Side-chain swaps in a minibinder against Methylocella silvestris PtsN

The site on PtsN, a putative PTS IIA-like nitrogen-regulatory protein from Methylocella silvestris, posed a problem of mixed chemistry. Leucines, isoleucines and small residues lay among several arginines and a glutamate, so an 81-residue binder had to cover nonpolar surface while accommodating charges close by.

Target sequence: MTPEQIIGRDGVLLIEKTADKHALLATLAHRLAERAGCDEPALLAAVLKREALGSTGIGDGVAIPHARLANVKNPVGVLAILSRPVDFQAIDDKPVDVAVLLALPETGAGAALEALSCLSRRLRQSGLRADLRRAVSSGAAYEILCADRKP

Starting binder sequence: SSYRERMVDEFIEELERPARKTPKISEPALVRLEDAVLEMHRIASEDLDDREVEEKLQEKISEVMEELLDEGDIDFPSARQ

Co-folded model of the target and the binder:
């Protein structure tokens, strides 16, 4: 499983700012529901419910909000890069400016864990977040995400 | 290193082994697994020597597996050594 299998070219957003964590999640849920062809209110509700159990802000300005949703067959996600970071109650108390929202299958723990592992590994690779933050377009950000990088 | 990342991949693969007869993972256990995998990747990215990171990863993996087995959230056949 690779980042480009989860996030398509039409799944990258450059956002100048958002009001708060909820507004960010709502924006991401809208784009993801369009991409995945799933019910937007159900997706947002599931993401908020999961986030309430513990923040998915994993540190260093990164969050991977996610939820399992009916009728999702394969992991699908959207990537946002924010010019102005938003408070996300991340584990290191730093605001988030790189976020991936994931819709995951309800069945099979492995697919969900593989997708989270894939994206966390990619987003922690040296230099990637800095390059994403400097991207001048969603197309450029997508190409940066998909580039093969050596450790 | 890629070995640090492979340790996390092997943990995930072990959870999905077909040898488990009736694997049923509760919703709270799934959330704990999600958090654990994210934390394992944080540990894997630490700027420490490989042996030190690998020991931290093994400790985290063992902790999570022991918790899941103790709570009966996952059934692992005796073929696991």
């Amino acid at each position: 499983m690779t980042p480009e299998q989860i996030i398509g070219r039409d799944g990258v957003l450059l956002i100048e700012k958002t009001a708060d964590k909820h507004a960010l999640l709502a924006t991401l849920a809208h784009r993801l529901a369009e991409r995945a062809g799933c019910d937007e209110p159900a997706l947002l509700a599931a993401v908020l419910k999961r986030e309430a159990l513990g923040s998915t802000g994993i540190g260093d300005g990164v969050a991977i909000p996610h939820a399992r949703l009916a009728n999702v067959k394969n992991p699908v996600g959207v990537l946002a890069i924010l010019s102005r970071p938003v408070d996300f109650q991340a584990i290191d108390d730093k605001p988030v400016d790189v976020a991936v929202l994931l819709a995951l299958p309800e069945t099979g723990a492995g697919a969900a864990l593989e997708a989270l592992s894939c994206l966390s590994r990619r987003l922690r690779q040296s230099g990637l977040r800095a390059d994403l933050r400097r991207a001048v377009s969603s197309g450029a950000a997508y190409e940066i995400l998909c580039a093969d990088r050596k450790p | 290193s890629s070995y640090r990342e492979r340790m996390v991949d092997e943990f995930i693969e072990e959870l999905e082994r077909p040898a488990r007869k009736t694997p049923k993972i509760s919703e709270p256990a799934l959330v704990r697994l999600e958090d654990a995998v994210l934390e394992m990747h944080r540990i894997a990215s630490e700027d420490l020597d490989d042996r030190e990171v690998e020991e931290k990863l093994q400790e985290k993996i063992s902790e999570v597996m022991e918790e899941l087995l103790d709570e009966g959230d996952i059934d692992f056949p005796s073929a696991r050594q």

All structures and outcomes here were computed, and no assay stood behind any verdict.

In the starting design, binder helix 2 supplied most of the interface. Its Leu33 and Val37 rested on target Leu113, its Glu27, Glu34 and Asp35 paired with target Arg50 or Arg68, and its His41 met target Ser117. Helix 1 added a salt bridge from Asp9 to target Arg121. A script chose the swaps, and each variant was built on and compared with the best design so far, the incumbent.

The first change was E27D+H41Y+R42Y, and the predicted hold on the target was looser. The shorter Asp27 lost the salt bridge to target Arg68. Tyr41 hydrogen-bonded to target Ser117 and Arg121, while Tyr42 left target Arg124 for Gly59, Ile91 and Asp92. These new contacts apparently did not offset the losses, which included binder Ile12 against target Leu113.

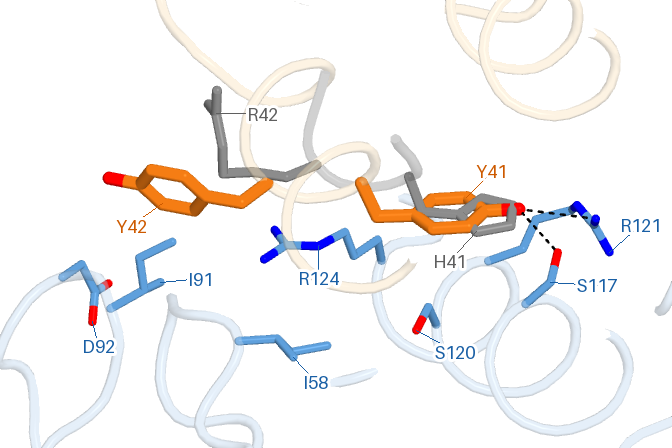
H41Y+R42Y near target Ile91, Ser117, Arg121 and Arg124, with old side chains gray, new ones orange and target residues blue. Dashes in these pictures mark polar contacts in a single prediction; only those that persist from model to model count as bonds in the text.

For this binder, E16I+P18A+L30V was predicted to help binding, and the variant became the incumbent. Binder Glu16 had sat close to the like-charged target Glu114. Ile16 removed that repulsion and lay against target Gly110, Leu113 and Glu114, and binder Arg20 now formed a salt bridge with Glu114. This was the likeliest source of the gain, although Ala18, which made no lasting contact, may have steadied helix 1 by replacing proline. Val30 kept target Arg68 but lost Ala109.

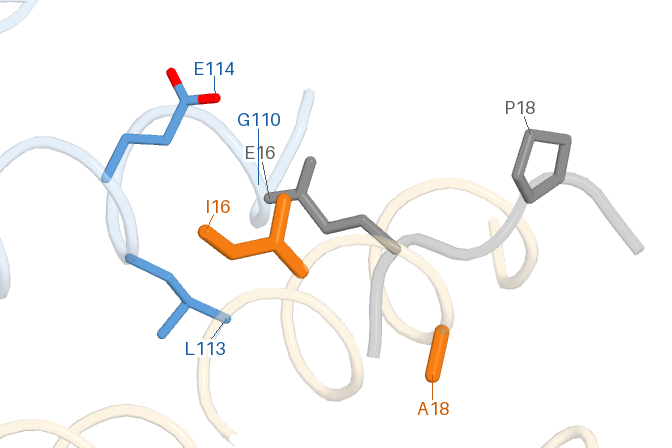
E16I+P18A beside target Gly110, Leu113 and Glu114, with the old binder laid onto the new pose.

For the E39L+H41I variant, predicted binding deteriorated. Binder position 39 stayed off the target. Ile41 covered target Ser117, Ser120 and Arg121 as histidine had, but could not hydrogen-bond to Ser117, and binder Val37 slipped from target Leu116. Shape alone therefore seemed insufficient at position 41.

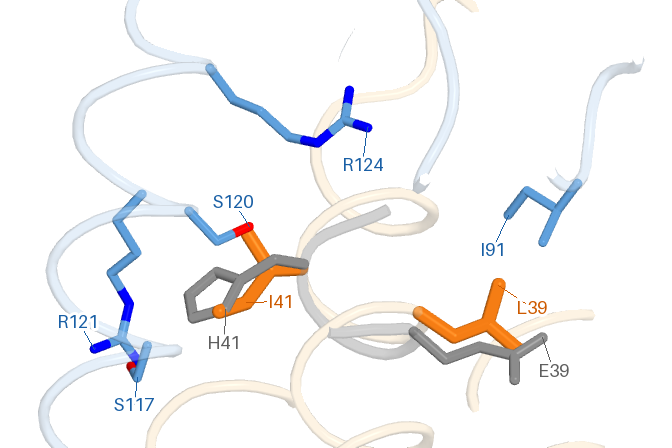
E39L+H41I with target Ser117, Ser120, Arg121 and Arg124.

With R20H+V30D+E34F installed, the design was modelled as an inferior binder. His20 gave up the salt bridge to target Glu114, while Asp30 gained one to Arg68. Phe34 reached target His66, Leu104, Ala112, Leu113 and Leu116, but sacrificed the glutamate's bonds to Arg50 and His66. The added nonpolar contact probably failed to repay the lost polar pairs.

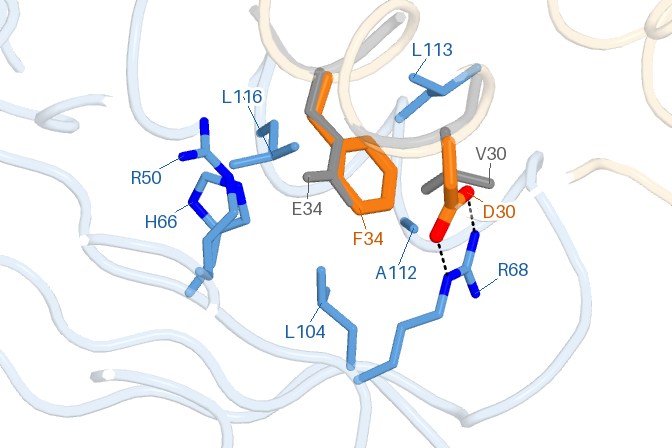
V30D+E34F among target Arg50, His66, Arg68, Leu113 and Leu116.

Computed engagement of the target by the D9E+I12S+S45E variant waned. Glu9 preserved the salt bridge to target Arg121, but the small, polar Ser12 only grazed Ser117. Glu45 exchanged a hydrogen bond to target Arg124 for a salt bridge to Arg129, and came close to the negative Asp60. Either the thinner packing or that repulsion could have been responsible.

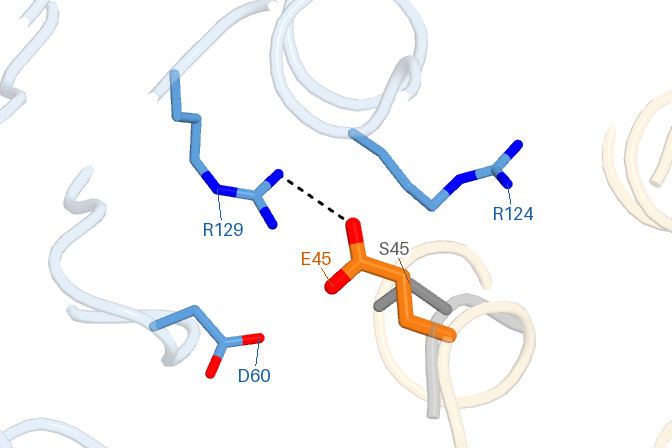
S45E near target Asp60, Arg124 and Arg129.

The next change, L33F+E34K, left the predicted hold far looser. No reliable bound arrangement emerged, so only the former contacts offered clues. Binder Leu33 had rested on target Leu113, and Glu34 had bonded to target Arg50 and His66. A lysine facing this arginine-rich patch was plausibly repelled, and the phenylalanine may have crowded Leu113.

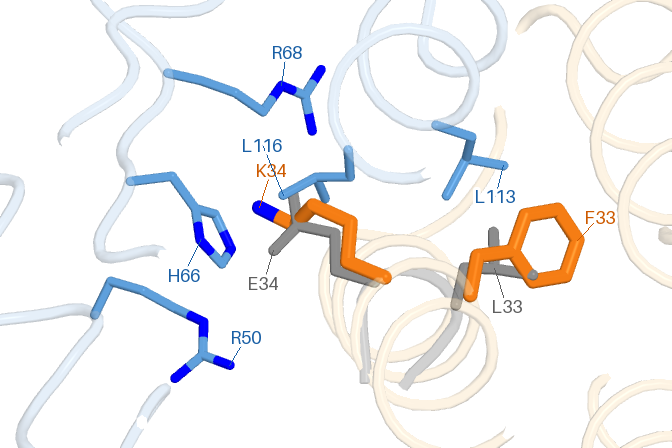
L33F+E34K with target Arg50, His66, Arg68 and Leu113.

I25F+D35E+V37I was expected to hinder binding severely. Phe25 settled against target Ala109, but the longer Glu35 lost the salt bridge to target Arg50. Ile37 retained target Leu113 and Ser117 while losing Leu116, and binder Ile12 left Ser117. Two chemically conservative swaps had thus each shed a contact, though the cost could not be divided among the three.

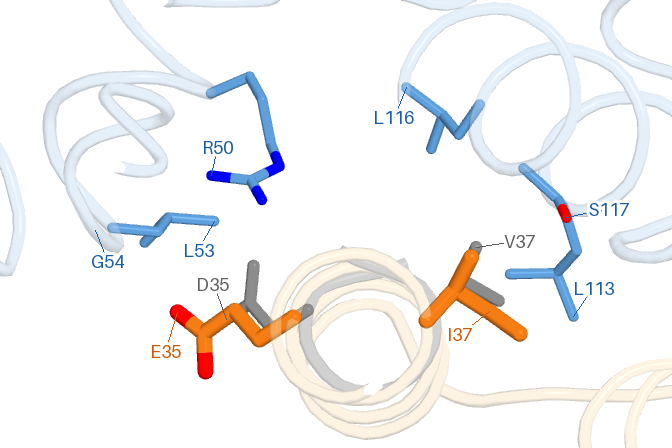
D35E+V37I near target Arg50, Leu53, Leu113, Leu116 and Ser117.

For R20P+L33K+E39R, modelled binding deteriorated sharply, and the binder found no dependable position on the target. Pro20 could not pair with target Glu114 and may have distorted helix 1. Lys33 put a charge where leucine had covered target Leu113. Binder position 39 had been out of contact, although arginine there made the binder more positive against an already basic site.

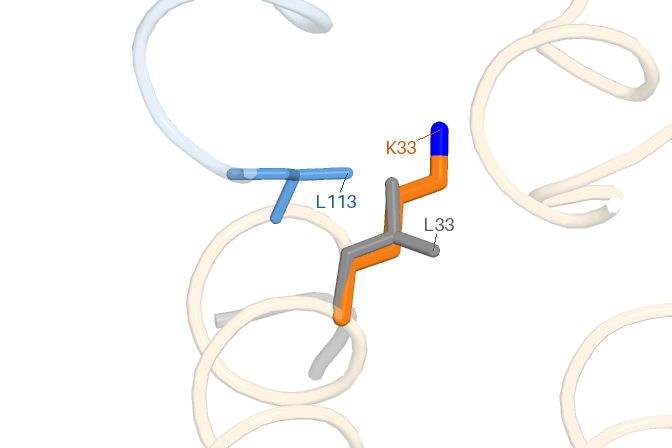
L33K beside target Leu113.

With I12V+V31T installed, the design was predicted to be a superior binder and became the incumbent. Binder Val31 had leaned on target Arg50, whereas the similarly sized Thr31 used its hydroxyl to hydrogen-bond to Arg68. Binder Glu34 switched its salt bridge from Arg50 to Arg68, and Glu27 gained a backbone hydrogen bond to that same residue. Val12 made only faint contact with target Ser117, so the network around Arg68 seemed the better explanation.

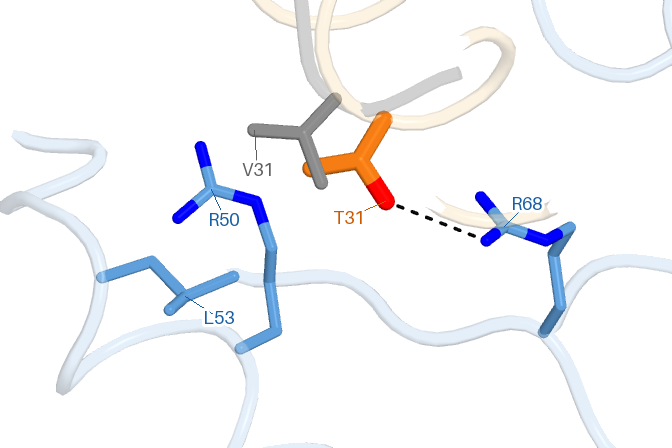
V31T with target Arg50, Leu53 and Arg68.

Predicted engagement by the E27S+L33M+D73G variant intensified, and all three swaps were carried forward. Binder Glu27 had come to lie near the like-charged target Glu106. Ser27 removed this conflict, kept the backbone hydrogen bond to target Arg68 and added another, which may account for the gain. The flexible Met33 covered target Leu113 as leucine had, and position 73 stayed clear of the target.

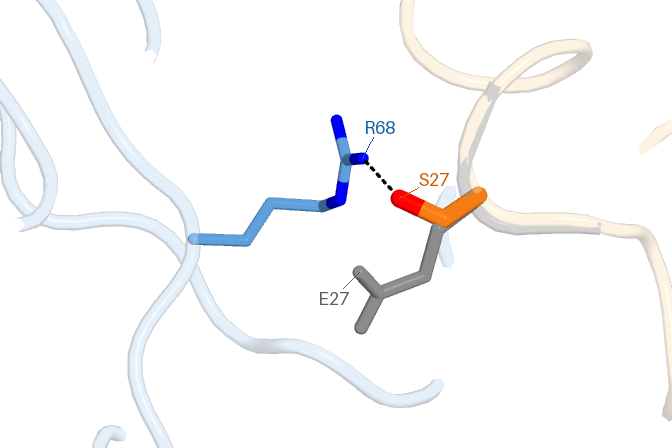
E27S beside target Arg68.

Changing the new incumbent by M33Y+V37D+S45E made the computed hold far looser, with no trustworthy complex to inspect. Binder Val37 had sat on target Leu113, Leu116 and Ser117, where an aspartate would probably shed water without finding a countercharge. Tyr33 also brought a bulky ring to Leu113, and Glu45 replaced the serine that had bonded to target Arg124.

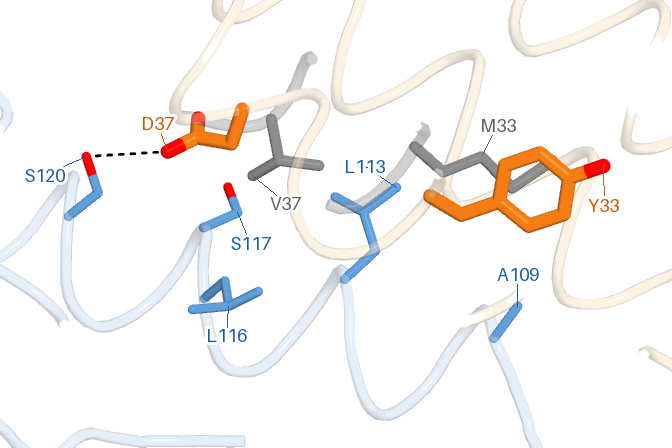
M33Y+V37D with target Ala109, Leu113, Leu116 and Ser117.

In the models, D9T+S27E+V37A hindered binding greatly. Thr9 lost the salt bridge to target Arg121, and Glu27 traded the serine's hydrogen bonds to Arg68 for a salt bridge. Ala37 scarcely reached target Leu113 and left Leu116 and Ser117, while binder Glu34 also came off Leu113. Alanine appeared too small to fill the middle of the interface.

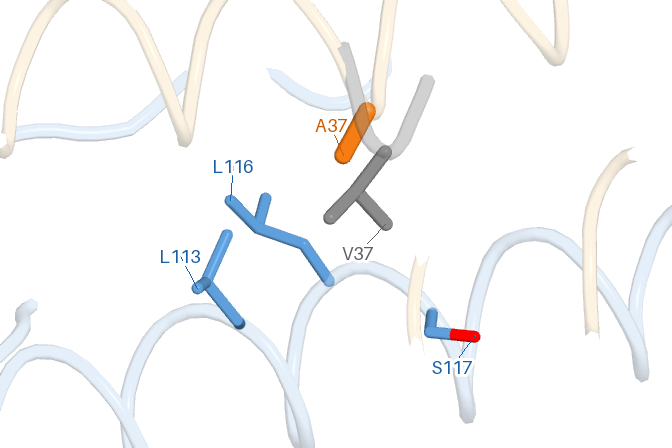
V37A near target Leu113, Leu116 and Ser117.

For the S2A+T22A+D75T variant, predicted binding persisted essentially unchanged, and the incumbent stayed. All three positions lay in binder loops, without lasting target contact before or after, which presumably explained their tolerance.

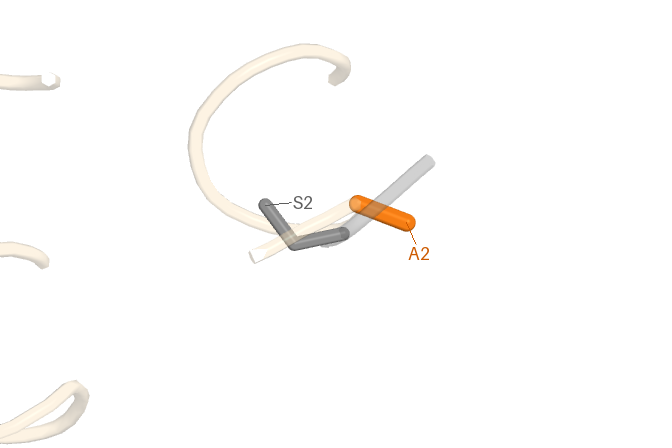
S2A, with no target residue close enough to be drawn.

With R20W+E34F+L38Y installed, the design was modelled as a far inferior binder. Trp20 replaced the salt bridge to target Glu114 with packing and a hydrogen bond. Phe34 again spread over the target's leucines, this time forfeiting the bridge to Arg68, and Tyr38 hydrogen-bonded to target His66 and the Ile64 backbone. However, binder Ser27 lost its backbone bond to Arg68 and Val37 left Leu113. The large rings may have gained their contacts by dislodging more useful ones.

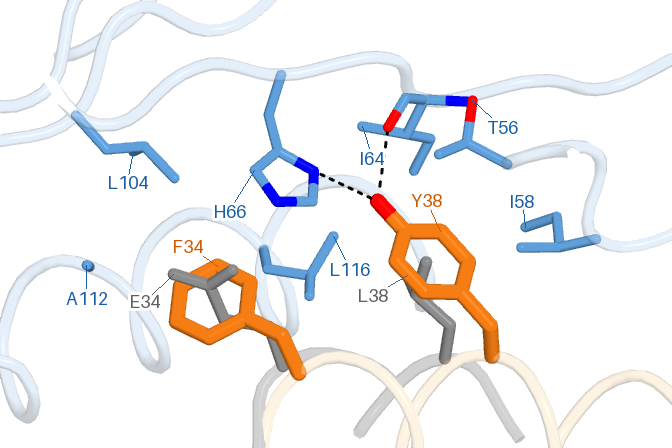
E34F+L38Y among target Ile58, Ile64, His66, Leu104 and Leu116.

Computed engagement by the L15I+V30S+V37K variant waned steeply, and its placement on the target was unresolved. Binder Leu15 had only brushed target Leu113, while Val30 had rested on Arg68 and Ala109. Lys37 was the main suspect, since it brought a long, charged side chain to the leucines that valine had covered.

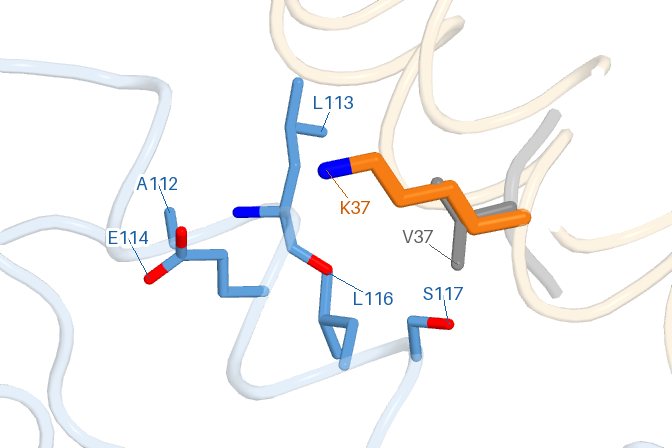
V37K near target Leu113, Leu116 and Ser117, with the variant laid onto the earlier design's pose.

The change R20K+S27A+E34R gave a far looser predicted hold. Lys20 did not maintain the bridge to target Glu114, and Ala27 lost its bonds to Arg68. Arg34 still lay on target Leu113 and Leu116 but set a positive charge beside Arg68, from which binder Val30 and Thr31 also detached. The loss of this network probably drove the result.

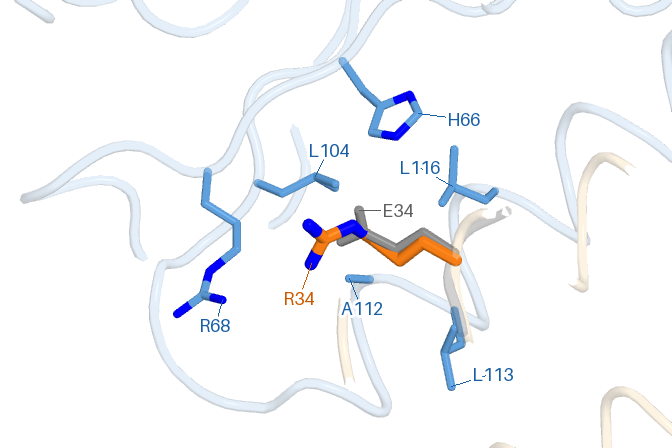
E34R with target His66, Arg68, Leu113 and Leu116.

For this binder, I16R+V37E was predicted to hinder binding heavily, and no credible docking was found. Binder Ile16 and Val37 had both covered target Leu113, so the swaps flanked it with charges. Arg16 might in principle have paired with target Glu114, but Glu37 repeated the pattern seen with aspartate and lysine at that position.

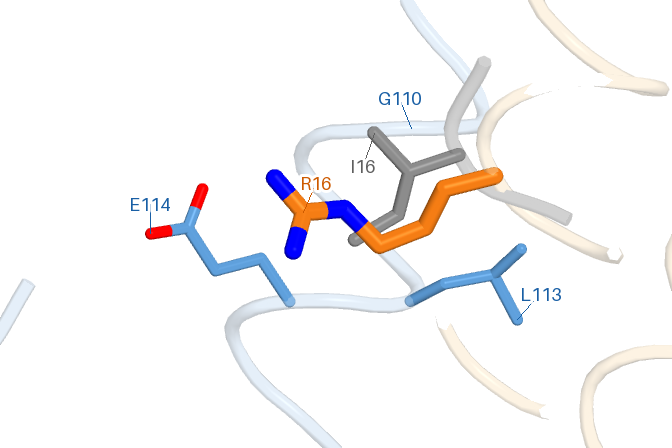
I16R beside target Gly110, Leu113 and Glu114.

For V12L+A19V+V37I, expected binding remained about the same, and the incumbent was retained. Leu12 reached target Leu113 as binder Ile16 and Ile37 withdrew from it, which may have been an even exchange. Ile37 also lost target Leu116, while Val19 stayed on Ala109. Binder Arg20 lost its bridge to target Glu114, and Glu34 gained a hydrogen bond to His66. Isoleucine at 37 was thus tolerable here, hinting that I25F or D35E had contributed to the earlier large drop.

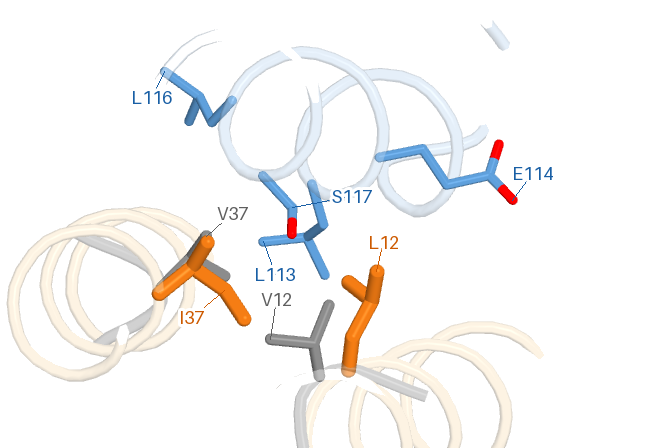
V12L+V37I near target Leu113, Glu114, Leu116 and Ser117.

With L15P+S27A installed, the design was computed to be an inferior binder. Ala27 kept the backbone hydrogen bond to target Arg68 but lacked the hydroxyl for the other. Pro15 lost a marginal contact with target Leu113 and may have bent helix 1. New bonds from binder Glu13 to target Ser117 and Arg121 apparently did not compensate.

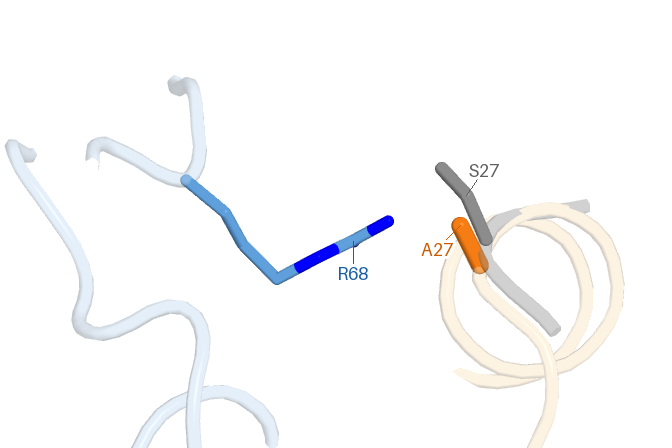
S27A beside target Arg68.

The best design overall carried I12V+E16I+P18A+E27S+L30V+V31T+L33M+D73G. It was predicted to bind far better than the starting design, and its interface was modelled with confidence.

Best design sequence: SSYRERMVDEFVEELIRAARKTPKISSPAVTRMEDAVLEMHRIASEDLDDREVEEKLQEKISEVMEELLDEGGIDFPSARQ

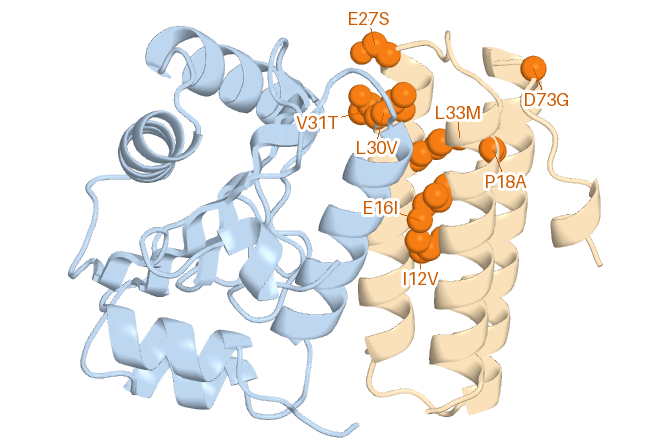
The whole final complex, with the target pale blue, the binder pale orange and side chains that differ from the start as orange spheres.

Because swaps always came in groups, the preferences at single positions remained inferences. The predictions favored a nonpolar cover over target Leu113 and Leu116, built from binder Ile16, Met33 or Leu33, and a medium-sized branched residue at 37, with valine the best supported. Around target Arg68 they favored small hydroxyl side chains at binder positions 27 and 31, together with Glu34. The polar rim of the best design paired binder Asp9 with target Arg121, Asp35 with Arg50, His41 with Ser117, Ser45 with Arg124, and Arg20 with Glu114, although that last bridge could be lost without a net predicted cost.

The predictions disfavored a charge or an alanine at binder position 37, an aromatic or charged residue at 33, a positive or aromatic residue at 34, and new prolines in helix 1. They also favored keeping binder acids away from target Asp60, Glu106 and Glu114, and preserving well-matched contacts over adding larger side chains that touched more of the target.